# Substitutions in a minibinder against a Streptomyces DUF6919 domain-containing protein

Target sequence: MEDRPHPTLTRHTPALAAANRAGFLVMAAQASLANGPLQLKAAVQGFATDPALIRRLVDAAEDAGLTIVLNDHLDAEKGPGDGITVATFDGRETSVFGEALGLDDIQAMWPRLPHAVEAIFPALQITLTNPEFGPSELLWDTLTAAAAVHTAPLS

Starting binder, 68 residues: MSKEVKPIDEKVLMLPDEDGKWRLYIYIQLKIRDENGKETIEKKVVDEDGKELSKEEMEKVLEENENQ

This is the structural model for those sequences.
């Protein structure tokens, strides 16, 4: 069996761009994969402030059966939380999305841009992951649909 | 004996543009193994339209990201 290229995050640029245009600022993302002992879930973590967008994302994620974690910076004062395992190697958990981000974590993303921290600090932190490991378009289809409904005018 | 290319790191970069909007980029590190087994790391950046940036454009984006 010839080695096959791993799925890359760049395949999902249209979904990530749609989310960004709708106001969901995705700061971390992972494509899905199943490759021998390595198993990955598709996952995103990002920030949103618009209540209508937040409601649409959560509703779409629930309807699709995605795993959902919601935090704000105050949750981080209690600790990062457990998060959602998004990577395993030989059944051992190796990566987590959905830990709560505190002020220091957010500042580390933009250490020289305090206005970016000010804008992001009060946002809701939304983590969405596929429910299962392995290749799936579910997350990306869900993001695209939720972003399109939010930005499209009602007729 | 073929050249092999494998992504080893993929990150979203969110940078403000001149209008104060947040622009999306995807930063990729690739491991390239040539036919002699020699491995090198290459970097590339894709913008939100799916366009791979030139080396000069990529270096400007990466410099901007570091200075944020």
């Amino acid at each position: 069996m010839e080695d096959r290229p791993h799925p890359t995050l760049t395949r999902h640029t249209p979904a990530l761009a749609a989310a960004n245009r709708a106001g969901f600022l995705v700061m971390a993302a992972q494509a899905s994969l199943a490759n021998g002992p390595l198993q990955l879930k598709a996952a995103v973590q990002g920030f949103a402030t618009d209540p209508a967008l937040i409601r649409r994302l959560v509703d779409a994620a629930e309807d699709a059966g995605l795993t959902i974690v919601l935090n704000d910076h105050l949750d981080a004062e209690k600790g990062p939380g457990d998060g959602i395992t998004v990577a395993t190697f030989d059944g051992r958990e190796t990566s987590v999305f959905g830990e709560a981000l505190g002020l220091d974590d957010i500042q580390a993303m933009w250490p020289r841009l305090p206005h970016a921290v000010e804008a992001i600090f009060p946002a809701l932190q939304i983590t969405l992951t596929n429910p299962e490991f392995g290749p799936s378009e579910l997350l990306w289809d869900t993001l695209t649909a939720a972003a399109a409904v939010h930005t499209a005018p009602l007729s | 004996m073929s050249k092999e290319v494998k992504p080893i790191d993929e990150k979203v970069l969110m940078l403000p543009d001149e209008d104060g909007k947040w622009r999306l980029y995807i930063y990729i590190q690739l491991k390239i193994r040539d036919e002699n087994g020699k491995e090198t790391i290459e970097k590339k950046v894709v913008d939100e339209d799916g366009k791979e940036l030139s080396k000069e454009e990529m270096e400007k984006v990466l410099e901007e990201n570091e200075n944020q």

The target site spans helical residues including T10, T13, L16 and N20, a strand around L25 and M27, and loop residues including W110, R112 and L113. The binder meets it mainly through its first two strands and its C-terminus.

All structures and binding outcomes here are computed, not measured. Each trial modifies the reference, the best design so far, and is compared with it.

## Trial 1: D9L + M14F

Problem: In the binder's first strand, D9 has no lasting contact, while M14 lies against target N20, L25 and M27 and hydrogen-bonds to W110 through its backbone. Does D9L + M14F enhance predicted binding?

Solution: No, it greatly reduces it, and the reference stands. The model cannot place the binder reliably, leaving no contacts to interpret.

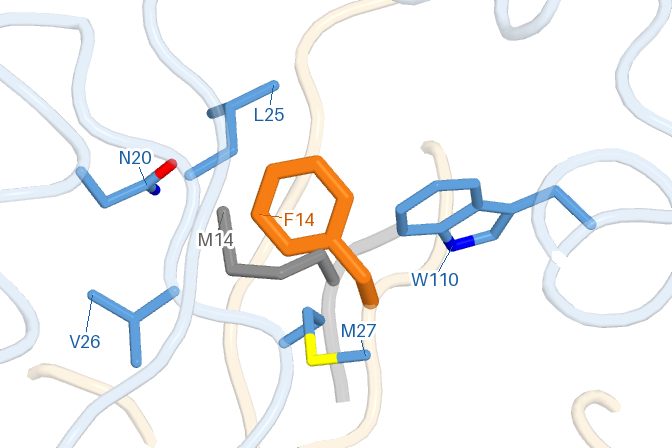
M14F near target N20, L25, M27 and W110, with the old side chain gray, the new one orange and target residues blue. Here and below, any dashes link polar atoms that lie close in one sampled model; only those that persist from model to model count as bonds in the text.

## Trial 2: P7V + K44I

Problem: Binder P7, in the first strand, touches target H6; K44, in the third, has no regular partner. Is predicted binding stronger or weaker with P7V + K44I?

Solution: Stronger, and this becomes the reference. V7 only grazes target P5, I44 meets target R4, and binder M14 loses its hydrogen bond. Both new residues favor strands, which may help, but their effects cannot be separated.

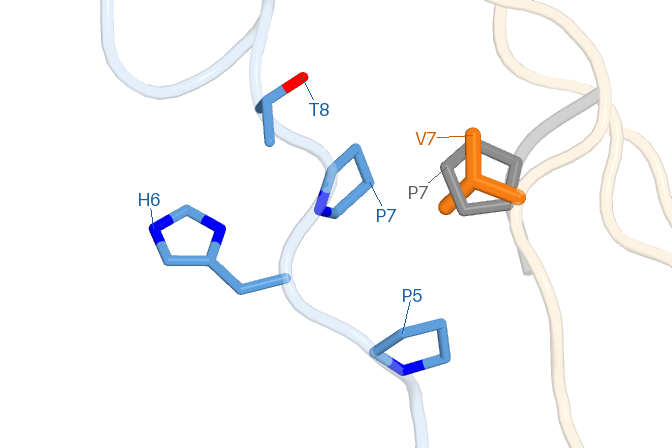
P7V beside target P5, H6, P7 and T8.

## Trial 3: M14L + I28T

Problem: Binder M14 contacts target N20, L25 and M27; second-strand I28 contacts target P7 and T10. Does M14L + I28T retain, exceed or fall short of the reference's predicted binding?

Solution: It exceeds it, and both substitutions carry forward. L14 nestles against target L25, M27 and W110, restoring the backbone hydrogen bond, while T28 just brushes target T10. Leucine plausibly suits this hydrophobic patch, though either substitution could be responsible.

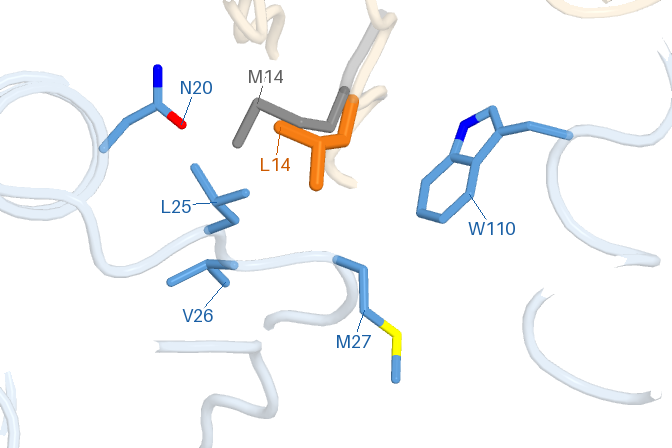
M14L among target N20, L25, V26, M27 and W110.

## Trial 4: L14A + N67Q

Problem: Binder L14 sits against target L25, M27 and W110; helical N67 makes a backbone hydrogen bond to target R112. Would L14A + N67Q make modelled binding better or worse?

Solution: Worse, so neither is kept. A14 retains only its backbone bond, and Q67 merely skims target A108, P111 and R112. Lost hydrophobic packing and the lost R112 bond may both matter.

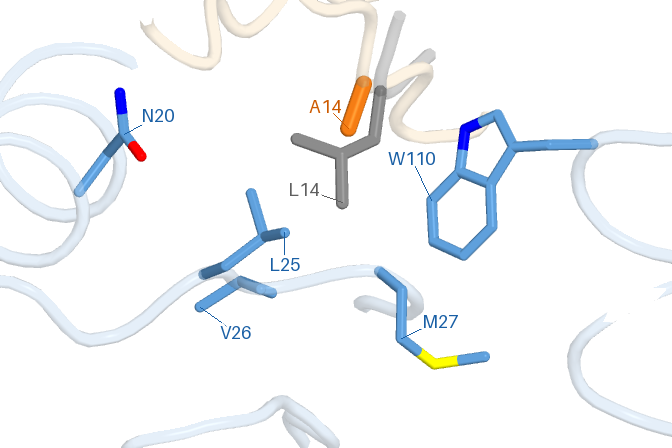
L14A among target N20, L25, V26, M27 and W110.

## Trial 5: E4T + L14Y

Problem: Binder E4, in the first strand, has no lasting contact; L14 touches target L25, M27 and W110. Does E4T + L14Y enhance predicted binding?

Solution: No, it sharply reduces it. T4 stays unengaged. Y14 reaches target N20, L25, V26 and M27 and hydrogen-bonds to V26's backbone, but loses W110 entirely. The ring may be too bulky here.

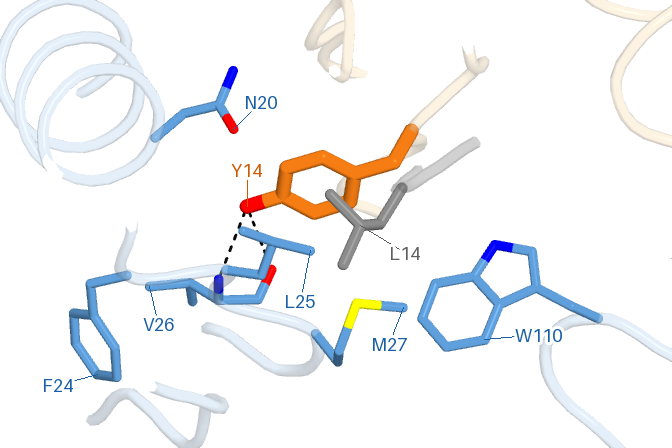
L14Y among target N20, F24, L25, V26, M27 and W110.

## Trial 6: L14I + P16M

Problem: Binder L14 occupies the same patch, and P16, further along its strand, touches target L113 and A116. Is predicted binding stronger or weaker with L14I + P16M?

Solution: Neither; it is about equal, and the reference stands. I14 contacts target L25, V26 and W110 and keeps the backbone bond; M16 touches only A116. Similar hydrophobic chemistry seems tolerated, though opposing effects could cancel.

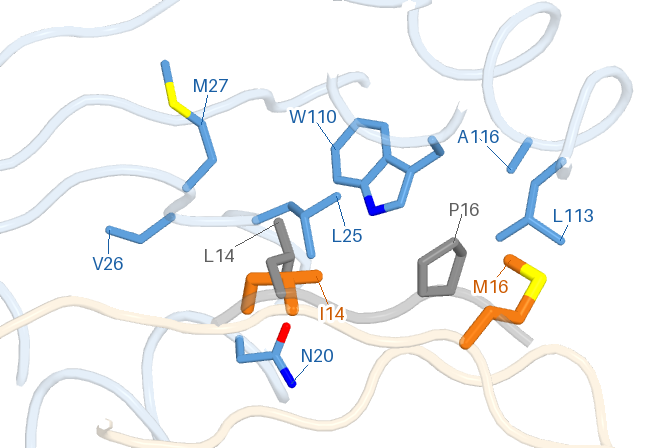
L14I + P16M near target L25, V26, W110, L113 and A116.

## Trial 7: P16L

Problem: Binder P16 rests against target L113 and A116. Does P16L retain, exceed or fall short of the reference's predicted binding?

Solution: It exceeds it and becomes the reference. Binder L16 touches only target L113, and binder L14 adds target V26, while several other contacts disappear. Leucine may fit L113 better or ease the strand's geometry; the contacts alone do not explain the gain.

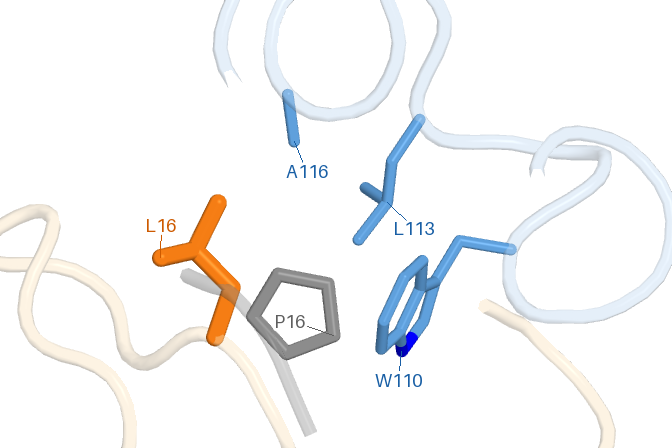
P16L beside target W110, L113 and A116.

## Trial 8: L14F

Problem: Binder L14 now contacts target L25, V26, M27 and W110. Would L14F make modelled binding better or worse?

Solution: Worse. F14 keeps the backbone bond but trades packing against target W110 for N20, which binder L24 no longer touches. This lone substitution suggests that an aromatic ring fits less well than leucine.

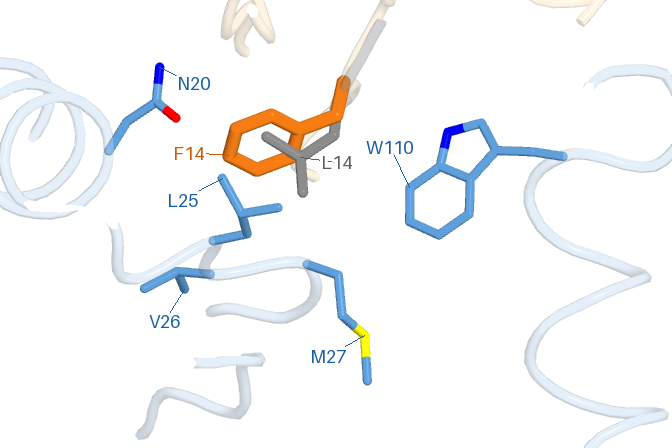
L14F among target N20, L25, V26, M27 and W110.

## Trial 9: E48D + E66Q

Problem: Binder loop residue E48 grazes target T13, A17, N20 and R21; helical E66 grazes target R112. Does E48D + E66Q enhance predicted binding?

Solution: No, it is essentially unaltered, and neither is kept. D48 still brushes T13, A17 and R21, while Q66 loses contact. These peripheral contacts probably contribute little.

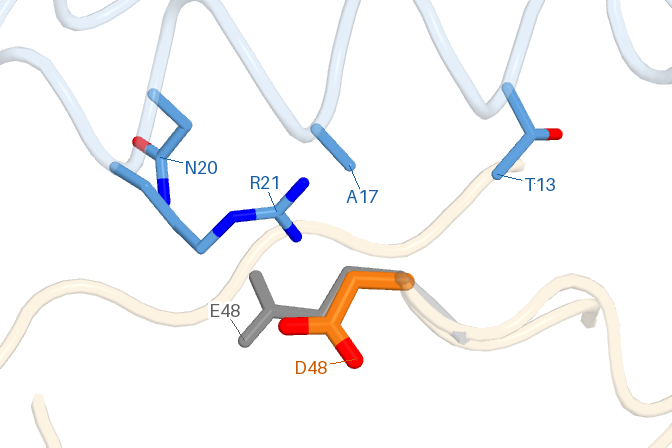
E48D near target T13, A17, N20 and R21.

## Trial 10: E10D + E52K

Problem: First-strand binder E10 touches target T8 and L9, hydrogen-bonding to L9's backbone; binder loop residue E52 has no regular partner. Is predicted binding stronger or weaker with E10D + E52K?

Solution: About equal, so the reference stands. The shorter D10 preserves those interactions and K52 stays unengaged, which probably explains the tolerance.

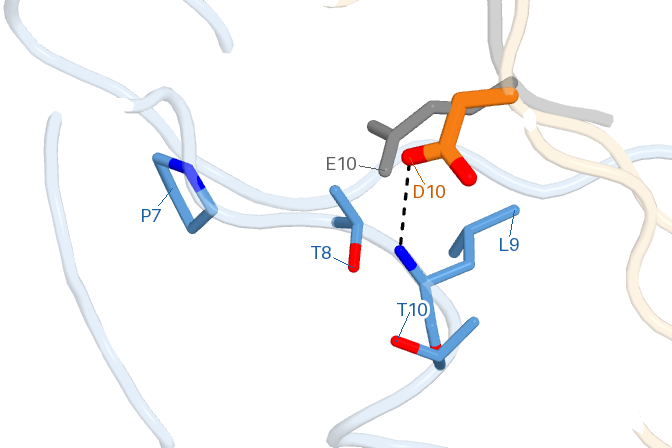
E10D beside target P7, T8, L9 and T10.

## Trial 11: I26R

Problem: Second-strand binder I26 lies against target L9, T10 and T13. Does I26R retain, exceed or fall short of the reference's predicted binding?

Solution: It falls far short. R26 keeps all three neighbors and even hydrogen-bonds to T10. The cost of partly burying a charge probably outweighs that bond.

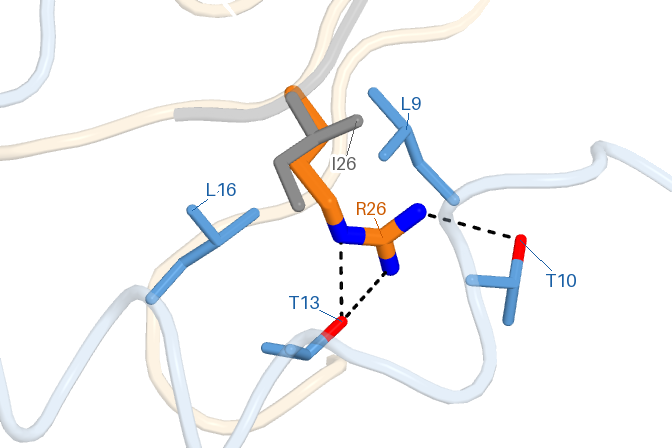
I26R against target L9, T10, T13 and L16.

## Trial 12: L24K + V46P

Problem: Second-strand binder L24 contacts target L16 and N20; third-strand V46 contacts target T10. Would L24K + V46P make modelled binding better or worse?

Solution: Much worse. The binder shifts: K24 adds target V26 and a hydrogen bond to target L16's backbone, P46 adds T13, and binder E48 forms a salt bridge with target R21. A buried charge, a strand-disrupting proline, or both may override these additions.

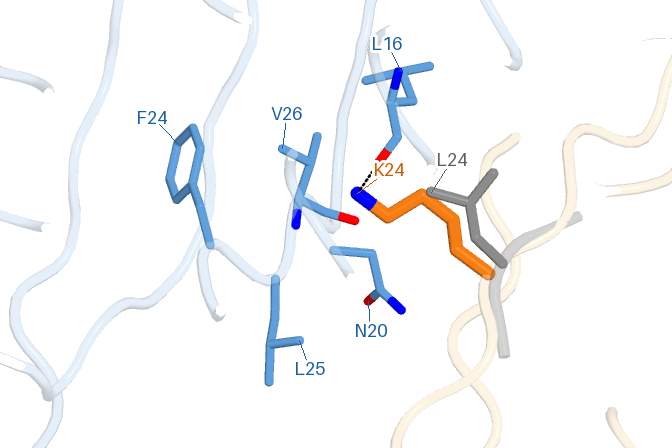
L24K among target L16, N20, F24, L25 and V26.

## Trial 13: L14F + M58E

Problem: Binder L14 touches target L25, V26, M27 and W110; helical M58 has no lasting contact. Does L14F + M58E enhance predicted binding?

Solution: No, it greatly reduces it. F14 keeps its backbone bond but lies against only target N20 and L25, and E58 remains unengaged. The drop exceeds that of L14F alone, so M58E may disturb the binder's own fold.

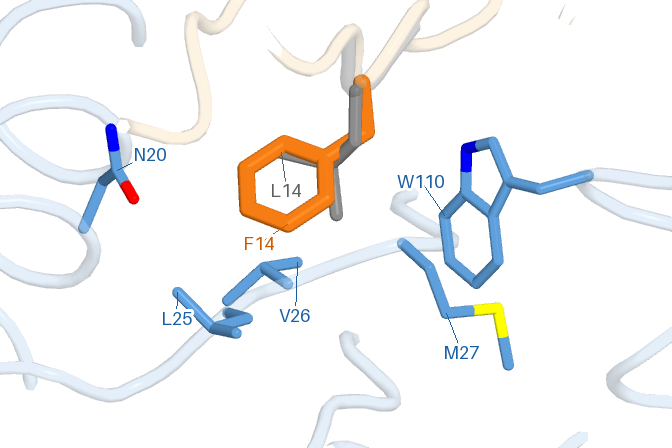
L14F beside target N20, L25, V26, M27 and W110.

## Trial 14: L30Q + Q68E

Problem: Second-strand binder L30 has no regular partner; terminal Q68 touches target L113 and shares a backbone-to-backbone hydrogen bond with R112. Is predicted binding stronger or weaker with L30Q + Q68E?

Solution: Weaker, and the reference stands. E68 keeps both interactions and Q30 gains none, so the contacts leave the loss unexplained.

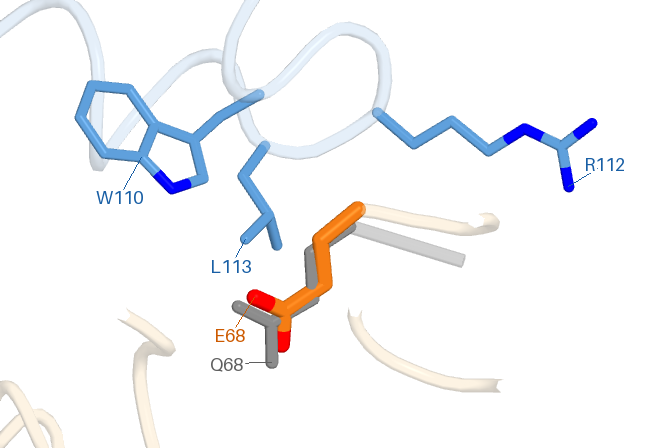
Q68E beside target W110, R112 and L113.

## Trial 15: V5I + L14M

Problem: First-strand binder V5 brushes target E2 and D3; L14 contacts target L25, V26, M27 and W110. Does V5I + L14M retain, exceed or fall short of the reference's predicted binding?

Solution: It retains it, and the reference stands. I5 loses contact, while M14 meets target N20, L25 and V26 and keeps the backbone bond. Flexible methionine seems acceptable, which cautions against crediting trial 3 to leucine alone.

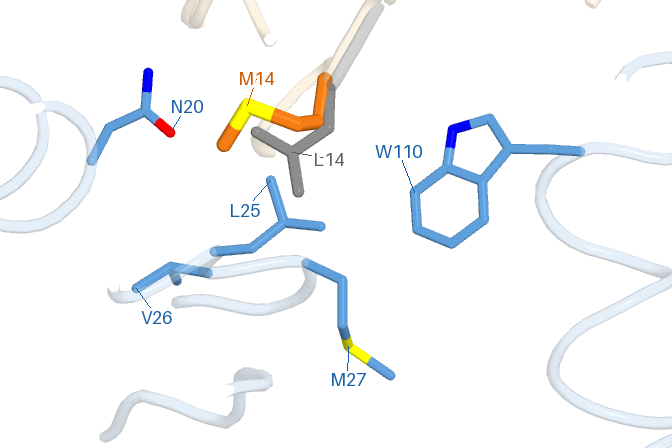
L14M among target N20, L25, V26, M27 and W110.

## Trial 16: L14R + E48Q

Problem: Binder L14 fills its hydrophobic patch; E48 grazes target T13, A17, N20 and R21. Would L14R + E48Q make modelled binding better or worse?

Solution: Worse. R14 keeps target L25, M27, W110 and the backbone bond but loses V26, and Q48 no longer reaches R21. A charge among nonpolar neighbors may be costly, though E48Q could contribute.

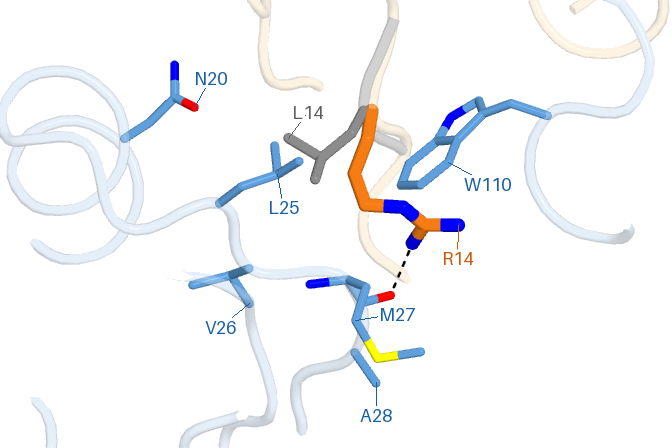
L14R among target N20, L25, V26, M27, A28 and W110.

## The final design

The best design comes from trial 7. It carries P7V + M14L + P16L + I28T + K44I, has a confidently modelled interface, and is predicted to bind far better than the start.

Final sequence: MSKEVKVIDEKVLLLLDEDGKWRLYIYTQLKIRDENGKETIEKIVVDEDGKELSKEEMEKVLEENENQ

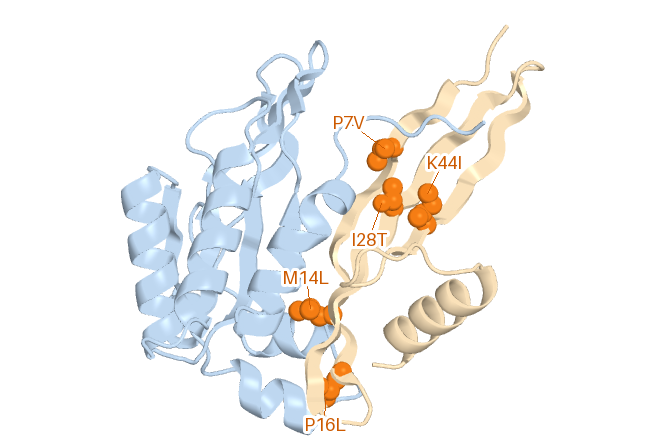
The final complex, with the target pale blue, the binder pale orange and side chains that differ from the start as orange spheres.

## What the target wants

The predictions favor a largely hydrophobic binder face. Position 14 suits a medium-sized, nonaromatic side chain against target L25, V26, M27 and W110: leucine, with isoleucine and methionine apparently tolerated. Position 16 favors leucine over proline beside target L113. Binder L24, I26 and V46 cover the target's helical surface. Binder W22, never varied, contacts target L25, W110, A116 and I120.

Hydrogen bonds tie binder positions 10, 14, 22 and 68 to target L9, W110, N20 and R112, respectively. Either acidic residue appears to serve at position 10.

The predictions disfavor phenylalanine at binder position 14 and arginine at 26. Less certainly, because they come paired with other substitutions, they disfavor tyrosine, alanine or arginine at 14, lysine at 24 and proline at 46. Extra hydrogen bonds do not appear to compensate for putting charge or excess bulk into this face.